A binding site made almost entirely of loops poses a chemical problem: nonpolar side chains lie among charges and backbone groups, and a binder must cover the former while giving any polar group it buries a partner. Here the site belongs to a lipoprotein antigen from Erythrobacteraceae, and the binder is a 77-residue minibinder. All structures and binding outcomes described here are computed, and none has been measured.

Target sequence: MNMRFVAPLACAAALLSACSSADEPAEEAAPETPAPVLTNSPTPIAAPDGSPLAPGSWSINESASGASATFGQADTDPLVNITCNRESNGLTLSINTPKLGSQAWVIEAGGTAARLDTMSNGEVVPYQVAAIALDAPVFGGFVQPGGTIEMTGPAGEVIRLPTAPGIRRVFEACA

Starting binder: SDLNDEDGRDFHIFLYDKLGEKADPGKLRTAMKKYLEEGDDSLFEKLGVMPIKEFKEYLKEFRKLKAKEEKEEKEQQ

Computed backbone of the complex, before any changes:
């Protein structure tokens, strides 16, 4: 499967539509059941304790180089990313907060909790990034239907996200 | 924009702190990138991050802070 197709050469005038389904399909299987796709950000729903969930939704993307799960609102930068780089077998979690230096975040899901030690990356508009390992039980909670992922930062800031079974694809890409 | 990379990072943090609990990190980051990379401040209001008048006042405040820091550094030489 080599999708780097060279479009027919007279493409400029012959291209009627840019619905050029980009290059998503690296793994095969015809795109039968991608992660659930929503057209809009869902209305925030309260977590079980009454606290609001962050606005947005999860999107799952897979490619030959790995997989990612991004949570955010349409046309905005994501709030949280989980990325698998298949070549390095590296799995990271990124949090959209513009703080510099290292931080300690507490992540809760599925009735368990873990600490993530994050560090700002080198972007001008940075993310806080942690390498994560799947042997921590908390990540099993990310994929349970109907649950909540709660992330608490060092200044008491709290991000609450819905769980998403589709995140399992990202974890499996680096398993 | 006319902010260098270090000042752009500082300005982003500055606005994040000013917004406090009202900050929407995804919207703020999106608007800030557009501003820093293209000089286009329209997304602050369009995405509901803050009114454009408020953004411009914060930018003016931030520039005064940086100018004060530069002046103090020169007086210590």
């Amino acid at each position: 499967m080599n999708m780097r197709f060279v479009a027919p050469l007279a493409c400029a005038a012959a291209l009627l539509s840019a619905c050029s389904s980009a290059d998503e399909p690296a793994e095969e299987a015809a795109p039968e059941t991608p992660a659930p796709v929503l057209t809009n950000s869902p209305t925030p729903i309260a977590a079980p304790d009454g606290s609001p969930l962050a606005p947005g939704s999860w999107s799952i993307n897979e490619s030959a180089s790995g997989a990612s799960a991004t949570f955010g609102q349409a046309d905005t930068d994501p709030l949280v990313n989980i990325t698998c780089n298949r070549e390095s077998n590296g799995l990271t979690l990124s949090i959209n907060t513009p703080k510099l230096g290292s931080q300690a975040w507490v992540i809760e899901a599925g009735g368990t909790a873990a600490r993530l030690d994050t560090m700002s990356n080198g972007e001008v508009v940075p993310y806080q990034v942690a390498a994560i390992a799947l042997d921590a039980p908390v990540f099993g909670g990310f994929v349970q239907p109907g649950g909540t992922i709660e992330m608490t930062g060092p200044a008491g800031e709290v991000i609450r996200l819905p769980t998403a079974p589709g995140i399992r694809r990202v974890f499996e890409a680096c398993a | 924009s006319d902010l260098n990379d270090e000042d752009g990072r500082d300005f982003h943090i500055f606005l994040y702190d000013k917004l406090g609990e009202k900050a929407d990190p995804g919207k703020l980051r999106t608007a800030m990138k557009k501003y820093l990379e293209e000089g286009d401040d329209s997304l602050f209001e369009k995405l509901g991050v803050m009114p454009i008048k408020e953004f411009k006042e914060y930018l003016k405040e931030f520039r005064k802070l940086k100018a004060k820091e530069e002046k103090e550094e020169k007086e210590q030489q």

The binder presents two helices. Helix 1 lies against the target's Pro98, Lys99, Leu100, Val124 and Val125, while helix 2 meets Thr76, Asp77, Leu79, Asn96 and the stretch from Glu123 to Tyr127. Each candidate is compared with the baseline, the best design so far, which at first is the starting binder.

The first candidate carries G26Y in helix 2, where the binder's glycine only grazes the target's Thr76, Asp77 and Asn96. Predicted binding is greatly reduced. No reliable bound arrangement emerges, which suggests that the helix approaches the target too closely here to admit a ring.

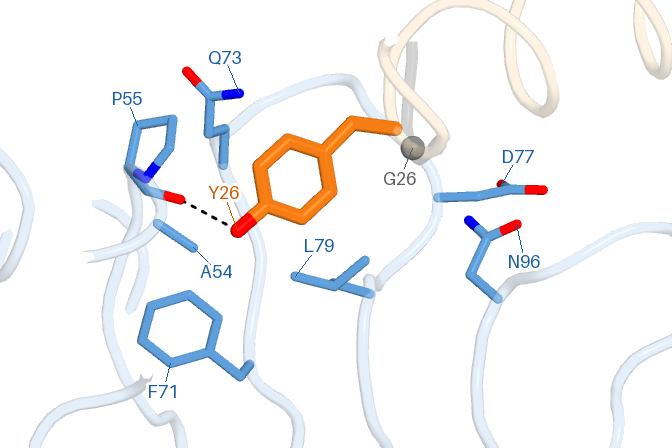
G26Y near the target's Asp77, Leu79 and Asn96, with the old side chain in gray, the new one in orange and target residues in blue. Throughout, dashed lines are the polar contacts of just the one model drawn; the text counts only contacts that most of the models share.

The swap R9Y replaces a helix 1 arginine that rests against the target's Val124. This candidate ranks far lower. Tyr9 packs against Leu100 and Pro126 and hydrogen-bonds to the Leu100 backbone, but it leaves Val124, and the binder's His12 and Ile13 lose their contacts with Val125 and Leu100, respectively. The large, rigid ring may be unsettling its neighbours.

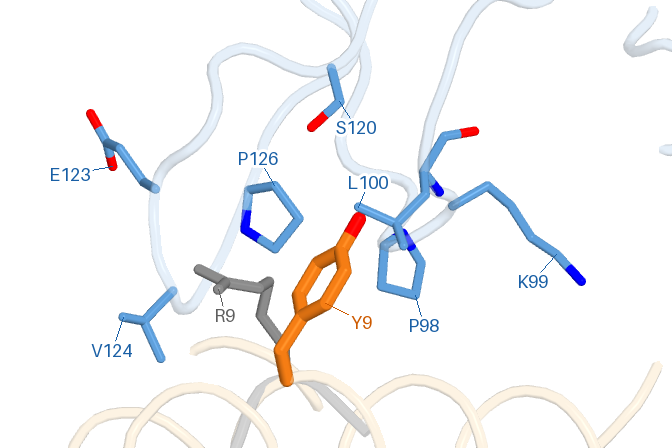
R9Y with the target's Leu100, Val124 and Pro126.

In the binder loop between these helices, Asp24 hydrogen-bonds to the target's Gln73. With D24N, predicted binding is essentially unchanged. Asparagine makes the same bond, so the negative charge appears unnecessary. The baseline keeps Asp24.

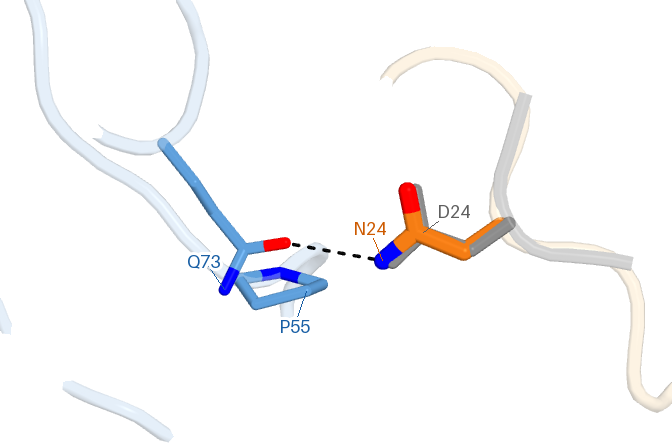
D24N with the target's Pro55 and Gln73.

K27R alters a helix 2 lysine that only brushes the target's Gln73 and Thr76. The candidate is predicted to bind worse. Arg27 gains a hydrogen bond to Gln73, so the contacts do not explain the decline.

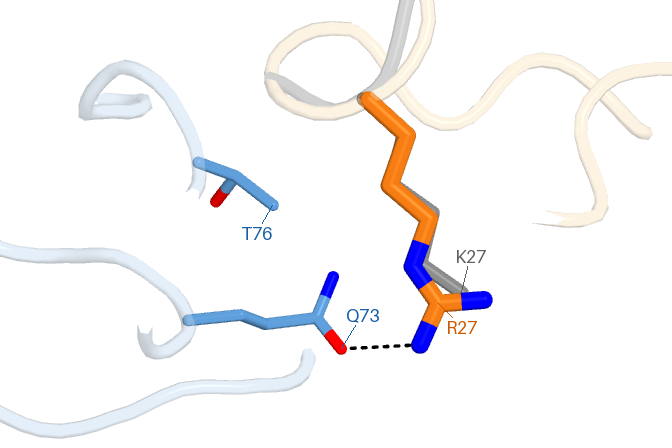
K27R with the target's Gln73 and Thr76.

Asp17, in helix 1, forms a salt bridge with the target's Lys99, and D17Y replaces it with an uncharged ring. Predicted binding is weaker. Tyr17 lies against Lys99 and hydrogen-bonds to the target's Glu157. Meanwhile, the binder's His12 loses Val125, Tyr16 loses Lys99, and Arg29 loses its salt bridge with Glu123. These scattered losses probably outweigh what the ring adds.

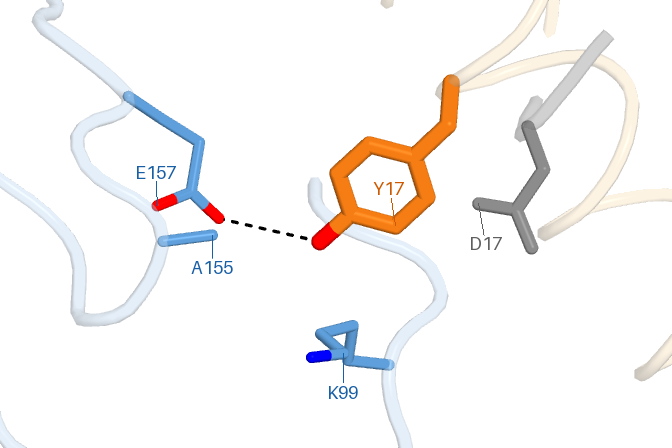
D17Y with the target's Lys99 and Glu157.

R29F changes a helix 2 arginine that packs against the target's Asp77, Asn96, Val125 and Tyr127. It also forms salt bridges with Asp77 and Glu123 and hydrogen bonds with Tyr127 and the Val125 backbone. Predicted binding is far weaker, and the model cannot place the binder with confidence. Phenylalanine offers neither charge nor hydrogen-bond donors, so it would presumably leave this acidic patch unsatisfied.

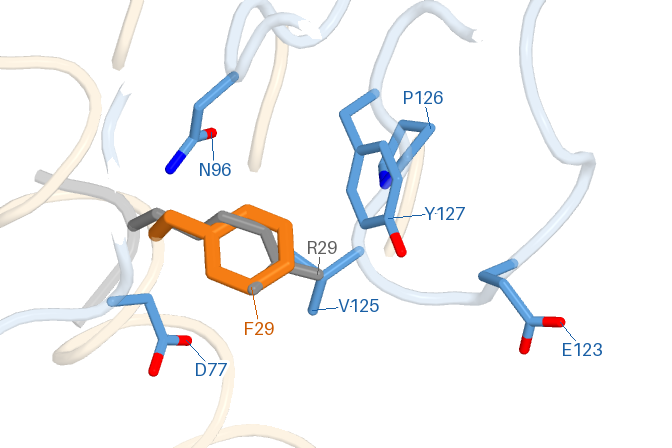
R29F with the target's Asp77, Glu123, Val125 and Tyr127.

The next swap, R9F, returns to the binder arginine lying on Val124. The candidate ranks much lower. Phe9 touches the target's Leu100, Val124 and Pro126, an apparently good nonpolar match, and the contacts alone do not account for the result. Together with tyrosine, it suggests that a six-membered ring fits this position poorly.

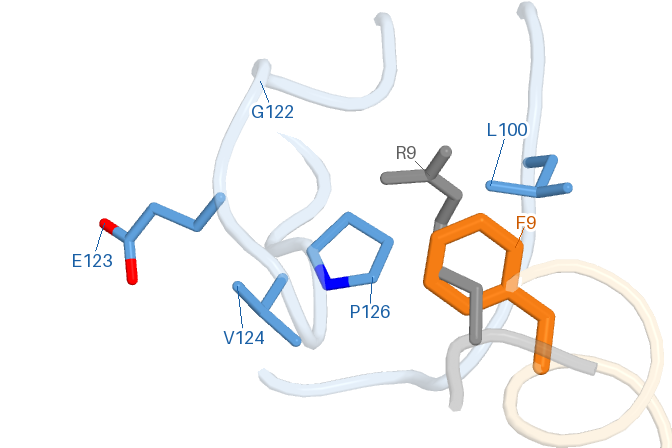
R9F with the target's Leu100, Val124 and Pro126.

One helical turn along, the binder's His12 packs against the target's Pro98 and Val125. With H12Y, predicted binding is improved, and this candidate becomes the baseline. Tyr12 keeps those contacts, reaches Pro126 and hydrogen-bonds to Asn96. The binder's Arg9 also gains a hydrogen bond to the Val124 backbone, although Tyr16 and Asp17 let go of Lys99. Tyrosine probably suits the spot because its ring covers proline and valine while its hydroxyl reaches a polar partner.

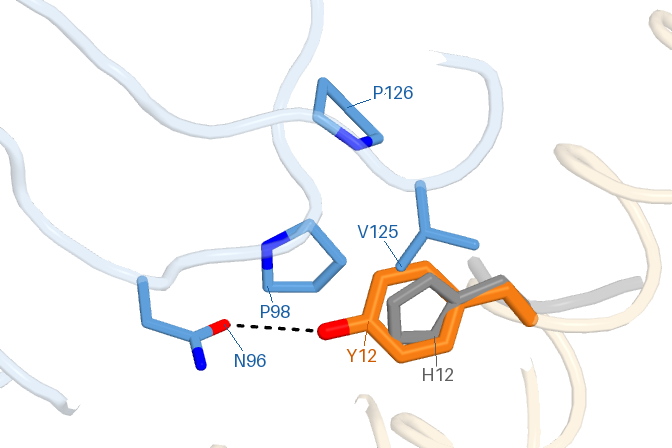
H12Y with the target's Asn96, Pro98, Val125 and Pro126.

In this baseline, Arg9 packs against the target's Leu100 and Val124 and bonds to the Val124 backbone. R9A cuts it back to a methyl group, and the candidate is predicted to bind much worse. Ala9 scarcely reaches Val124. It is likely too small to cover the nonpolar patch, and its side chain cannot hydrogen-bond.

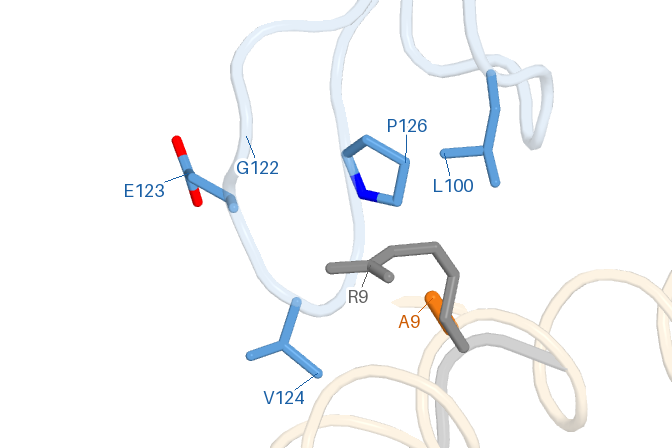
R9A with the target's Leu100, Val124 and Pro126.

Y12F removes the hydroxyl from the binder tyrosine that bonds to Asn96 and rests on Pro98, Val125 and Pro126. Predicted binding is sharply reduced. Phe12 retains only Pro98 and Val125. The binder's Arg29 gains hydrogen bonds to Asn96 and the Pro126 backbone but loses its salt bridges, and Arg9 trades its backbone bond for contact with Pro126. The hydroxyl may therefore help organize the surrounding polar network.

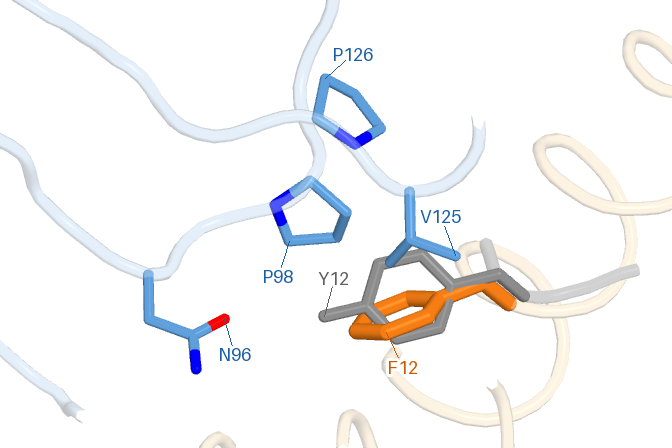
Y12F with the target's Asn96, Pro98, Val125 and Pro126.

D24T revisits the binder aspartate that bonds to the target's Gln73. This candidate ranks about level with the baseline and is not carried forward. Thr24 hardly reaches Gln73, so that bond seems dispensable. Elsewhere the changes may offset each other: the binder's Asp17 regains Lys99 and Arg9 touches Pro126, while the bonds from Arg9 to Val124 and from Arg29 to Tyr127 disappear.

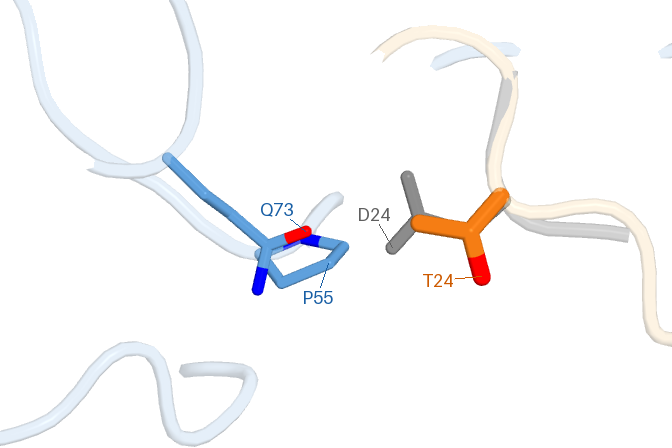
D24T with the target's Pro55 and Gln73.

Leu36, in helix 2, makes only glancing contact with the target's Val124 and Val125. After L36R, predicted binding is about the same, and leucine stays. Arg36 packs against Val124, and the binder's Arg9, Asp17 and Arg29 gain contacts with Pro126, Lys99 and Asn96, respectively. However, Arg9 loses its backbone bond, and Tyr12 loses Asn96 and Pro126. Gains and losses seem to balance, which also suggests that the bond from Tyr12 to Asn96 is not the whole of tyrosine's value.

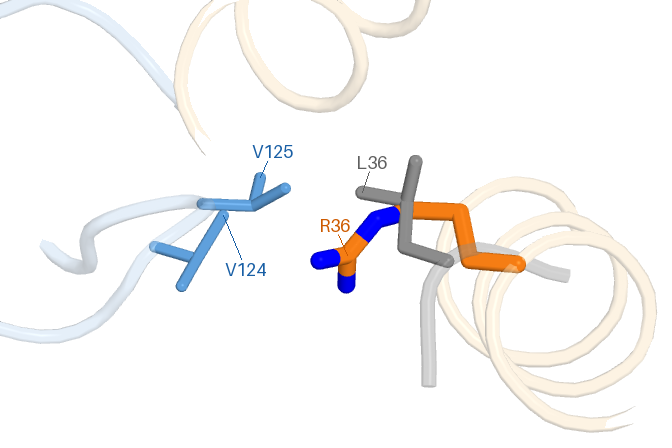
L36R with the target's Val124 and Val125.

R9T puts a short, branched side chain in place of the binder arginine that packs against Leu100 and Val124 and bonds to the Val124 backbone. Predicted binding is stronger, so Thr9 joins Tyr12 in the baseline. Threonine keeps the Leu100 contact and the backbone bond. Unlike alanine, it can both pack and donate a hydrogen bond, and it probably does so at a lower cost in lost flexibility than arginine.

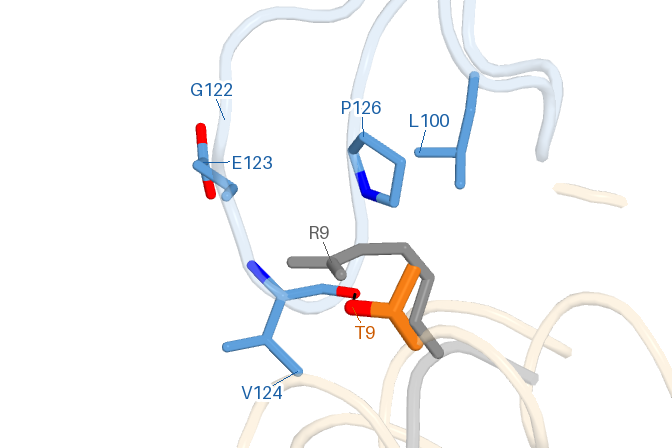
R9T with the target's Leu100, Val124 and Pro126.

Another candidate combines S1Q, T9R and P51S. The binder's Ser1 and Pro51 lie in loops without lasting target contact, whereas Thr9 touches Leu100 and bonds to the Val124 backbone. The combination ranks lower. Gln1 and Ser51 remain out of steady contact, and Arg9 packs against Leu100 and Val124 without the backbone bond. The return to arginine is the likeliest cause, given the previous comparison, though the loop swaps may contribute.

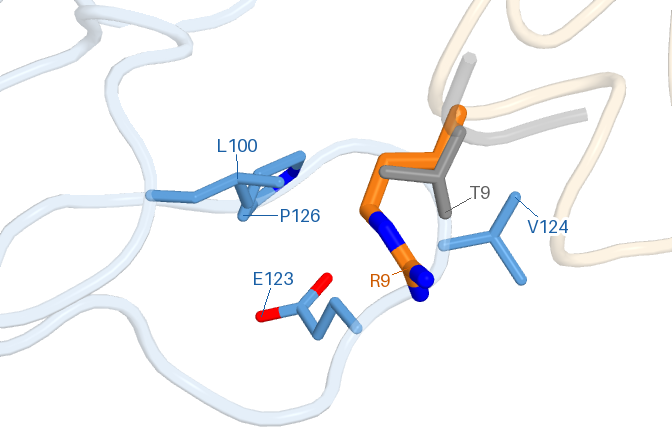
T9R with the target's Leu100, Val124 and Pro126.

D5W, T9H and T30Y are made together. In helix 1, Asp5 rests on the target's Val124, and Thr9 contacts Leu100 and the Val124 backbone. In helix 2, Thr30 packs against Thr76 and bonds to the Asp77 backbone. The candidate is predicted to bind better, and all three swaps are kept.

Trp5 spreads over Leu100, Glu123 and Val124. His9, with a smaller ring than tyrosine or phenylalanine, packs against Leu100 and Pro126 while preserving the bond to Val124. Tyr30 covers Asp75, Thr76 and Asp77 and bonds to Asp77 through its own backbone. Elsewhere in the binder, Gly26 forms a backbone-to-backbone bond with Asp77, Leu36 settles on Val124, and Ile13 shifts from Leu100 to Lys99. The bonds from Tyr12 to Asn96 and from Arg29 to Tyr127 are lost. Broader packing plausibly explains the gain, but no single swap can be credited.

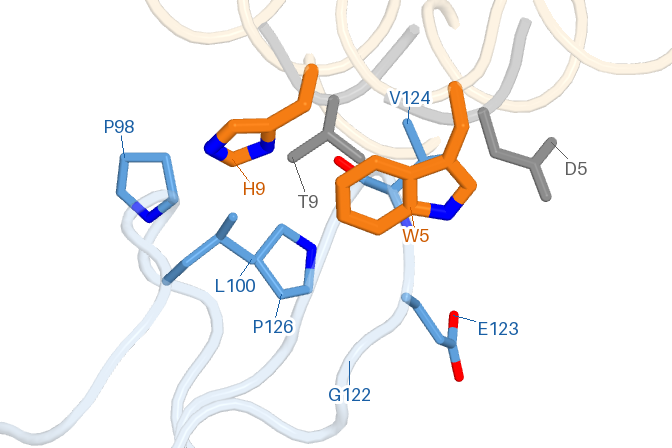
T9H and D5W with the target's Leu100, Glu123, Val124 and Pro126.

This design is the best overall. It differs from the start by D5W, R9H, H12Y and T30Y, is predicted to bind far better, and has a confidently modelled interface.

Final binder: SDLNWEDGHDFYIFLYDKLGEKADPGKLRYAMKKYLEEGDDSLFEKLGVMPIKEFKEYLKEFRKLKAKEEKEEKEQQ

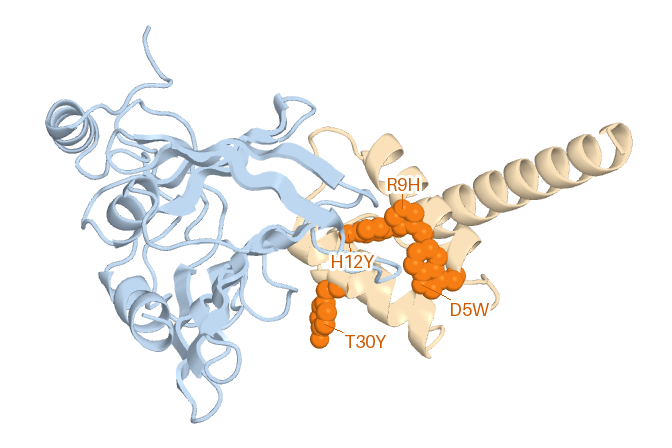
The whole final complex, with the target in pale blue, the binder in pale orange and the side chains that differ from the start as orange spheres.

For this target, the predictions favor a binder that covers nonpolar loop residues with side chains that can also hydrogen-bond. On helix 1, they favor tyrosine at position 12, over the target's Pro98, Val125 and Pro126, and a compact polar residue at position 9 that reaches Leu100 and the Val124 backbone. Threonine is supported there on its own, while histidine is supported only in combination with Trp5 and Tyr30. On helix 2, they favor Arg29 between the target's Asp77 and Glu123, with Gly26 allowing a close approach and Pro25 resting on Leu79 and Asn96. Binder positions 24 and 36 tolerate the swaps tried.

The predictions argue against tyrosine at 17 or 26, arginine at 27, phenylalanine at 12 or 29, and alanine, phenylalanine or tyrosine at 9. An added contact is not enough by itself, particularly when it comes at the expense of the contacts around it.